# Editing a minibinder against an alphaproteobacterial protein

The target is a protein of unassigned function from Alphaproteobacteria, possibly just one domain of it.

Target sequence: MAIRATAKPDDWKRLPFAAMSPIPYRAAFDPAQFAELAKGLRPEVMEDKWFIYLDGLDLCFHRSWTGLGVYRVGFERHGETYRVVSALCAEPMLATHGAEYQARCLDFLVENLLLGGSKPFPRPADVAESAPGAFQHGFSGSGYREVPVVRRPWWTFWR

Starting minibinder, 94 residues: MKEKVKRLAKEIMKKLKKEVGKKSFSELLKELYEDALELFKKEGLTAEEGAELFNLGVYELVKAFIGKVTNEDYSAVFIAVDEFEEKVEELEAQ

In silico complex, binder last:
């Protein structure tokens, strides 16, 4: 069994966080769980769509292909418990599915990618898949496929 | 195939980086989108390779404007990444 190497902030491309807003993600972890979270995730294959690293007590989540910062989770240690005291999401992501959905997506990433869980993927009820598993694969490789059905080209917003 | 995508991204960004300071972020993002889509078609890239090409270009463009990218510009980036991926998947399926 190979021990997963700890991702460091400069191990992969990353961009500064844009404006961030709170999302209702809450969790508490024991020291063994937090030690696994602290390892983060360094992308190694194309299917690794997230670069995750601990910076102090902030767990930072970036899309691996663009370096865009999406989530930032702040922890405090209280005895033998690490508690989430802050969970922030990039504001553009909140325009599409709201804070509750983003918190479910963050929980999925923490539990499944970092802790080896098997929670079901939180698919929005109103999104049809073009192929089986396309939406779930889209989130792990291009989580922005859930941006709302705004049919206008993006450049028309820049007048 | 990764090396081809990286080379193509460098070619696009060599052109676009000369315009930093002369054109707005949004103007250059639009040009990046158009240039990446043209190369996707011309080079016969897969949808995944096309998405990677555009996404790498986005990384380089935002980096070139570090400290000057507005929240509206970031919103456009998130939207453009998703729309480009949909577009190349649509074109590949044809």
């Amino acid at each position: 069994m190979a021990i997963r190497a700890t991702a460091k902030p400069d191990d992969w491309k990353r961009l500064p966080f844009a404006a961030m807003s709170p999302i209702p993600y809450r969790a508490a972890f024991d020291p063994a769980q937090f030690a696994e979270l602290a390892k983060g995730l360094r992308p190694e294959v194309m299917e690794d769509k997230w670069f995750i690293y601990l910076d102090g007590l902030d767990l930072c989540f970036h899309r691996s292909w663009t370096g865009l910062g999406v989530y930032r989770v702040g922890f405090e240690r209280h005895g033998e418990t690490y508690r989430v005291v802050s969970a922030l999401c990039a504001e553009p992501m909140l325009a599409t599915h709201g804070a509750e959905y983003q918190a479910r997506c963050l929980d999925f990433l923490v539990e499944n990618l970092l802790l080896g869980g098997s929670k079901p993927f939180p698919r929005p009820a109103d999104v049809a898949e073009s192929a089986p598993g396309a939406f779930q694969h889209g989130f792990s490789g291009s989580g922005y496929r859930e941006v709302p059905v705004v049919r206008r080209p993006w450049w028309t917003f820049w007048r | 195939m990764k090396e081809k995508v990286k080379r193509l991204a460098k070619e696009i960004m060599k052109k676009l980086k000369k315009e930093v300071g002369k054109k707005s972020f949004s103007e250059l993002l639009k040009e990046l989108y158009e240039d990446a889509l043209e190369l996707f078609k011309k080079e016969g890239l897969t949808a995944e390779e096309g998405a990677e090409l555009f996404n790498l270009g986005v990384y380089e463009l935002v980096k070139a404007f570090i400290g000057k990218v507005t929240n509206e510009d970031y919103s456009a980036v998130f939207i453009a990444v998703d729309e480009f991926e949909e577009k190349v998947e649509e074109l590949e399926a044809q």

The site consists mostly of target loops, with a strand residue at A90 and a helical stretch at P92 and M93. Helix 3 of the binder lies across it: E48 packs against target M46 and W65, N55 against W65 and T66, Y59 against K13, L15 and T66, and V62 against L15. On binder helix 4, Y74, V77 and F78 gather around target L68, with F78 also reaching A90, P92 and M93.

All structures and outcomes here come from computational prediction, and none has been measured in an assay. Each variant is made from, and compared with, the best design so far, called the parent.

## L56A

L56A, on binder helix 3, comes out ahead in the prediction. The leucine only grazes target W65, and the alanine grazes W65 and K13. Trimming a bulky side chain that does little packing may let the helix settle more comfortably, though these faint contacts do not establish a cause. A56 is carried forward.

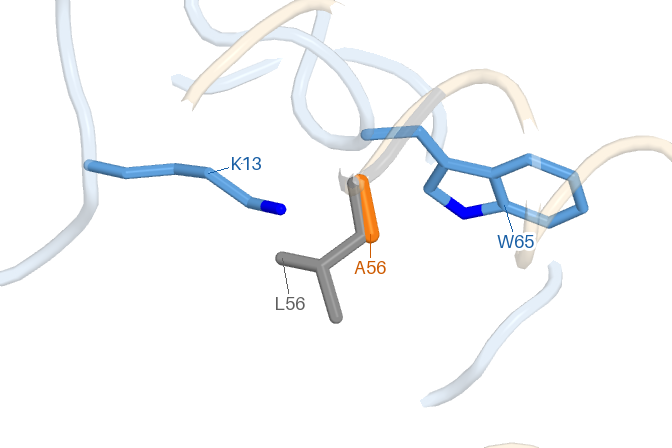
L56A beside target K13 and W65, with the old side chain in gray, the new one in orange and target residues in blue. Each close-up shows one of several predicted models, with close polar atoms joined by dashes; a bond that most other predictions lack is treated as absent in the text.

## N71D

With N71D on helix 4, the binder is predicted to bind more tightly. In the parent, the asparagine lightly touches target A19 and E91. The aspartate, similar in shape but negatively charged, keeps only the touch on A19, while binder A51 stops packing against target W65. Nothing in these contacts accounts for the gain. D71 joins the parent.

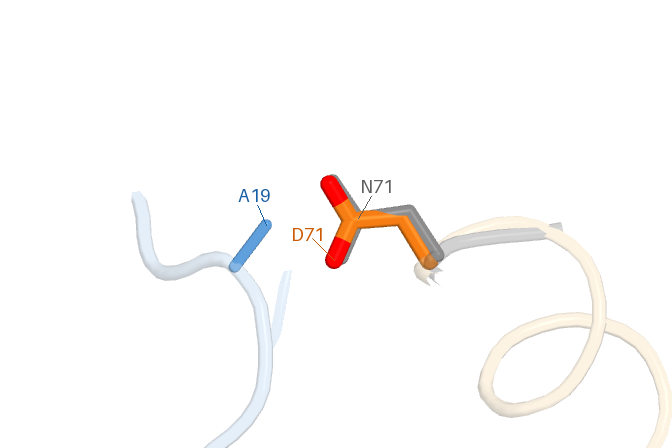
N71D near target A19, with the old binder laid onto the new pose.

## V62Q/F78Y

The pair V62Q/F78Y is expected to reduce affinity sharply. In the parent, V62 rests on target L15, and F78 sits among L68, A90, P92 and M93. The variant cannot be placed on the target with confidence, so its contacts are unknown. Both edits bring polar groups to nonpolar surfaces, where they may lack hydrogen-bond partners, but either could be responsible. Neither is kept.

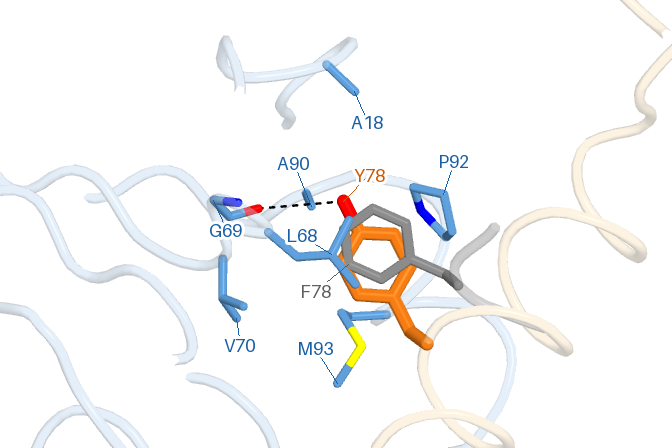
F78Y among target A18, L68, G69, V70, A90, P92 and M93.

## F78H/E89L

F78H/E89L, both on helix 4, falls far behind in the prediction. Histidine retains the packing on target L68 and P92 but gives up A90 and M93. The pose shifts, and binder Y74 loses L68. At position 89, glutamate barely reaches target S130, and leucine merely brushes S130 and A134. A smaller, more polar ring plausibly fills the hydrophobic patch less well, although E89L may contribute too. The parent stands.

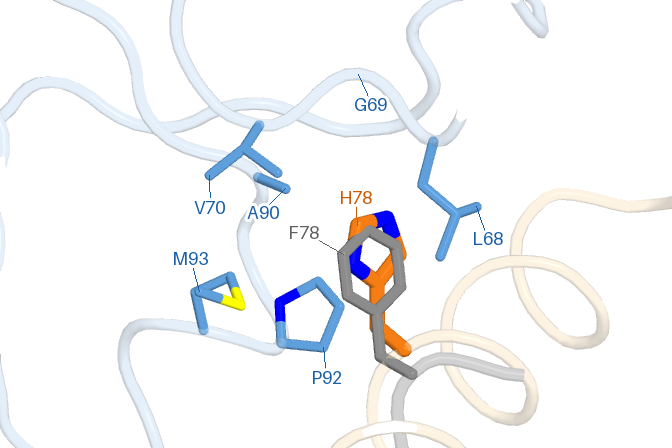
F78H with target L68, G69, V70, A90, P92 and M93.

## E48L

The helix 3 edit E48L is predicted to bind more weakly. The parent's glutamate packs against target W65, and leucine packs against both W65 and M46. As the pose shifts, binder A51 also gains W65 and binder S75 gains target P92. The added packing does not explain the loss, and it shows that a design can touch more of the target yet fare worse. E48 stays.

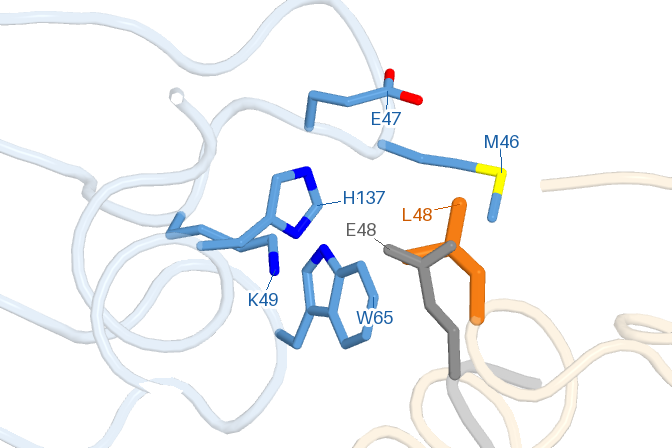
E48L beside target M46, E47, K49, W65 and H137.

## F78M

On its own, F78M is expected to cut affinity steeply. The phenylalanine spans target L68, A90, P92 and M93, whereas the methionine variant has no reliable pose. Methionine is also nonpolar, so hydrophobicity alone seems insufficient here. The patch probably favors a broad, rigid ring over a flexible chain, and F78 is retained.

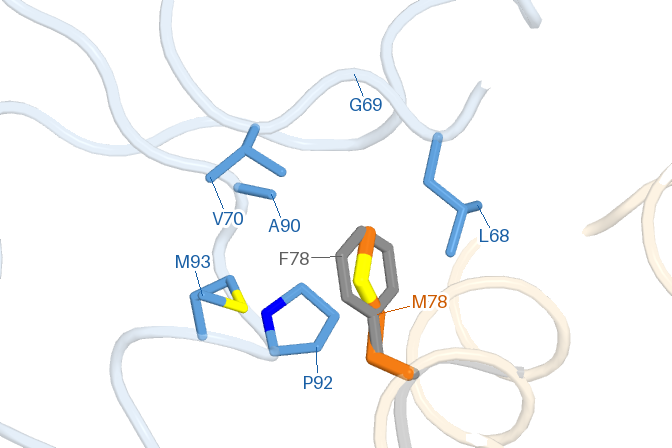
F78M near target L68, G69, V70, A90, P92 and M93, with the variant laid onto the parent's pose.

## V77F

V77F, next door on helix 4, comes out far behind in the prediction. Valine packs against target L68, but with phenylalanine no trustworthy complex emerges. The likely problem is space, since a large ring replacing a compact side chain could hold the helix away from the target. The edit is dropped.

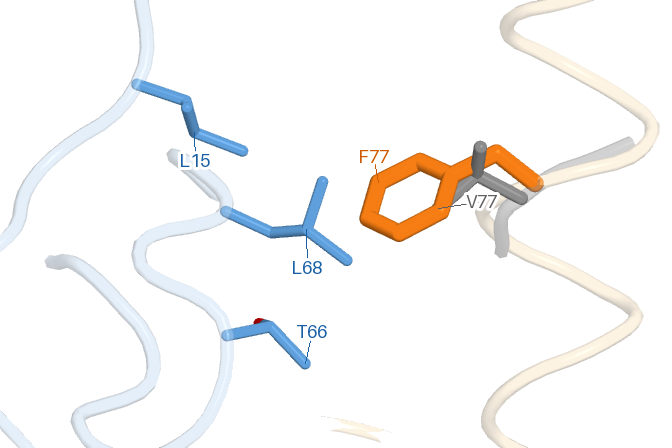
V77F near target L15, T66 and L68, with the variant laid onto the parent's pose.

## V62W/D82S

For V62W/D82S, predicted binding is much weaker. In the parent, V62 packs on target L15, while D82 on helix 4 scarcely meets T96. The variant's placement is too uncertain to read. Tryptophan may crowd L15, and both it and the earlier glutamine are larger than valine. Neither was tried alone, however, so that explanation is tentative. The parent is unchanged.

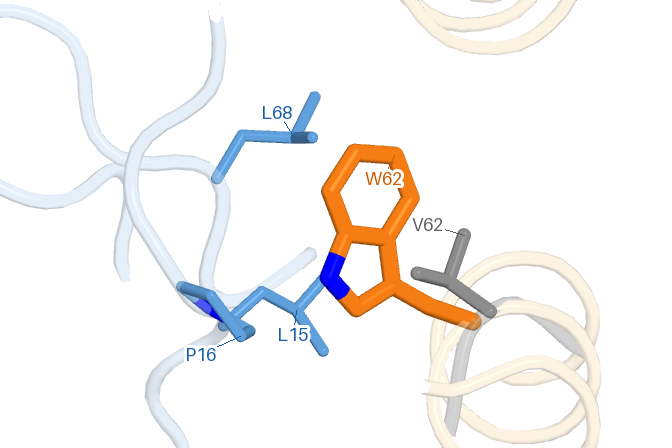
V62W near target L15, P16 and L68, with the variant laid onto the parent's pose.

## V58N/E89T

A large drop in affinity is expected from V58N/E89T. Binder V58, on helix 3, packs against target T66, and E89 just touches S130. Again there is no dependable pose. Asparagine may spoil a small nonpolar contact, or threonine may be too short to reach the target, and this pair cannot separate the two possibilities. Both edits are discarded.

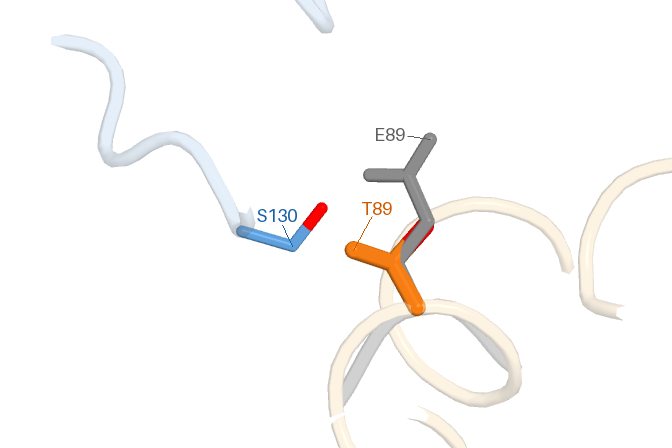
E89T near target S130, with the variant laid onto the parent's pose.

## E52M/D82E

E52M/D82E is expected to enhance affinity. On helix 3, methionine packs against target M46 and W65 as glutamate did, but without holding a charge against those nonpolar side chains. On helix 4, glutamate is one carbon longer than aspartate, and the faint touch on target T96 becomes packing and a hydrogen bond. The pose shifts, and binder E89 gains a hydrogen bond to target S130. Either edit could supply the benefit, and both pass into the new parent.

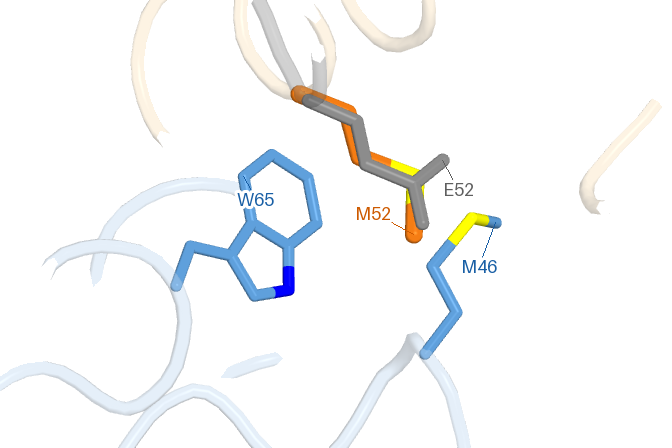
E52M against target M46 and W65.

## N55G/E82M

N55G/E82M is predicted to bind far more weakly. Binder N55 packs on target W65 and T66, whereas glycine only skims K13 and T66 and also tends to destabilize helices. M82 trades the hydrogen bond and packing at T96 for packing on L68.

In the shifted pose, binder A47 and A51 gain W65, and V58 moves from T66 to L15. Binder M52 loses M46, and the salt bridge that E48 makes to target K49 in this parent breaks. The new packing apparently cannot offset these losses, which cannot be pinned on one edit. Neither is carried forward.

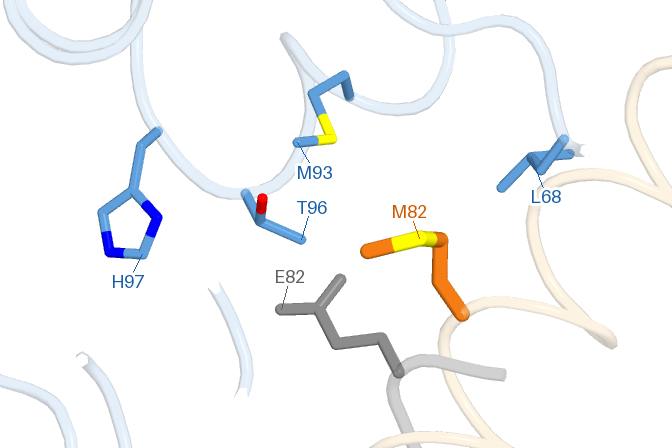
E82M with target L68, M93, T96 and H97.

## I79V

I79V leaves predicted affinity about the same. Neither side chain at this helix 4 position makes a lasting contact with the target, which probably explains why losing a methyl group matters so little. The parent keeps I79.

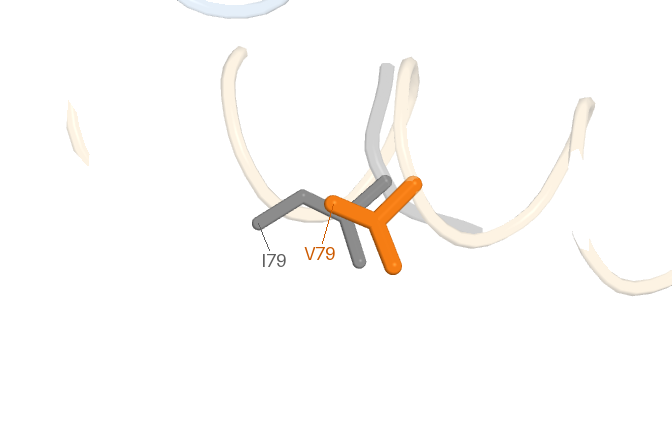
I79V, with no target residue close enough to be drawn.

## E48A

E48A comes out behind in the prediction. In the current parent, the glutamate forms a salt bridge with target K49, hydrogen-bonds to H137 and packs on W65. Alanine only brushes M46 and W65. The pose shifts, with binder A51 gaining W65 and binder Y74 losing a hydrogen bond to the backbone of target P16. Since leucine also fell behind, the acidic group seems to offer something that nonpolar side chains cannot replace. E48 remains.

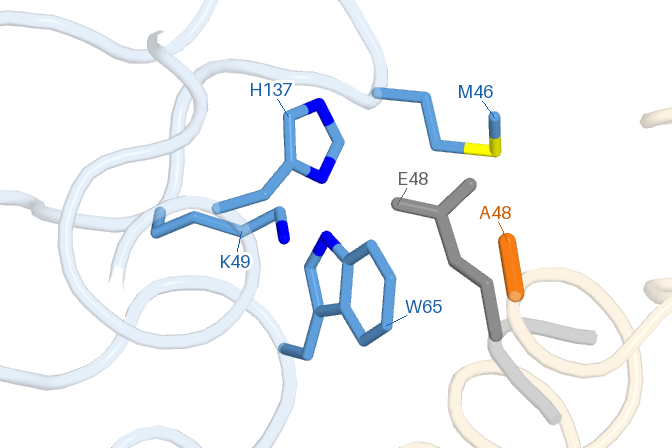
E48A beside target M46, K49, W65 and H137.

## M1F/F78M

The prediction puts M1F/F78M far behind the parent. At the binder's N-terminus, phenylalanine packs on target M46 just as methionine does, and M78 reaches the same residues as F78. Yet the pose shifts, and hydrogen bonds from binder Y74 to the target P16 backbone and from E89 to S130 disappear. F78M is the likelier cause, given its result alone, which suggests that touching the same residues need not mean fitting them equally well. Both edits are set aside.

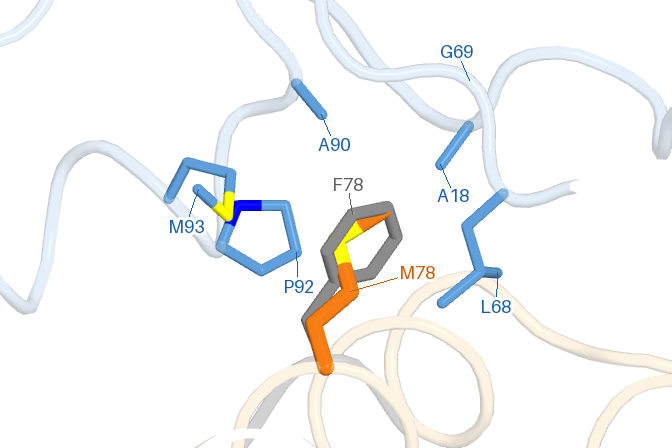
F78M with target A18, L68, G69, A90, P92 and M93.

## F78M/E82M

With F78M/E82M, binding is predicted to weaken greatly. M78 again meets target L68, A90, P92 and M93. M82 packs on T96 and W154 but lacks glutamate's hydrogen bond to T96. As the pose shifts, binder E48 loses its salt bridge to K49, and Y74 loses its bond to the P16 backbone. The extra nonpolar contact does not rescue F78M, and the separate cost of E82M is unknown. The parent is retained.

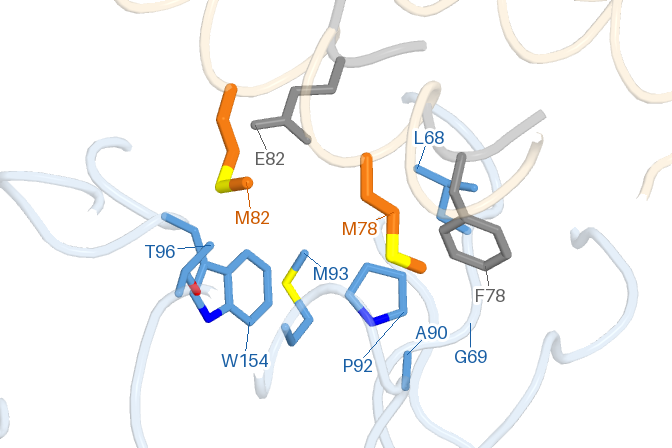
F78M/E82M among target L68, G69, A90, P92, M93, T96 and W154.

## The resulting design

The best design carries E52M/L56A/N71D/D82E. It comes out far ahead of the starting binder in the prediction, with a confidently modelled interface.

Final sequence: MKEKVKRLAKEIMKKLKKEVGKKSFSELLKELYEDALELFKKEGLTAEEGAMLFNAGVYELVKAFIGKVTDEDYSAVFIAVEEFEEKVEELEAQ

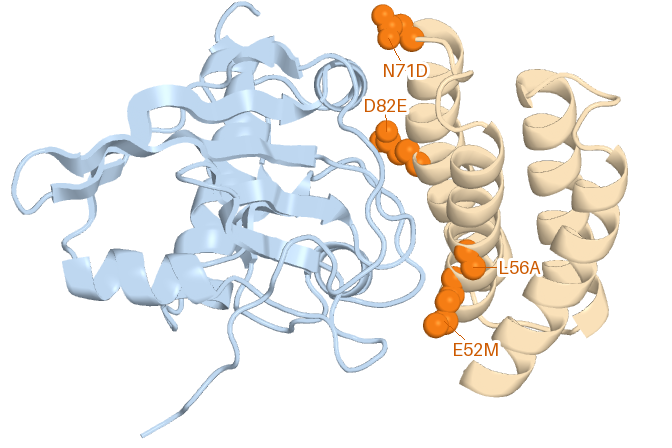
The whole final complex, with the target in pale blue, the binder in pale orange and the side chains that differ from the start as orange spheres.

## What this target wants from a binder

The predictions favor phenylalanine at binder position 78, against target L68, A90, P92 and M93, with a compact valine at 77. Binder Y74 completes this cluster by packing on A18 and L68 and hydrogen-bonding to the P16 backbone.

Along helix 3, they favor an acidic residue at 48, facing target K49 and H137, and the design with methionine at 52, against M46 and W65. Binder N55, V58, Y59 and V62 cover target W65, T66, K13 and L15, though Y59 was never edited and the others changed only in pairs.

Toward the end of helix 4, the favored design uses long polar side chains, with E82 hydrogen-bonding to target T96, and E89 and E92 to S130. Alanine at 56 and aspartate at 71 are also preferred, for reasons the contacts leave open.

The predictions argue most clearly against replacing the F78 ring, putting a bulky ring at 77, or exchanging the charge at 48 for a nonpolar side chain. With less certainty, they discourage large or polar replacements for V62, a polar residue at 58, glycine at 55, and giving up the glutamates at 82 and 89.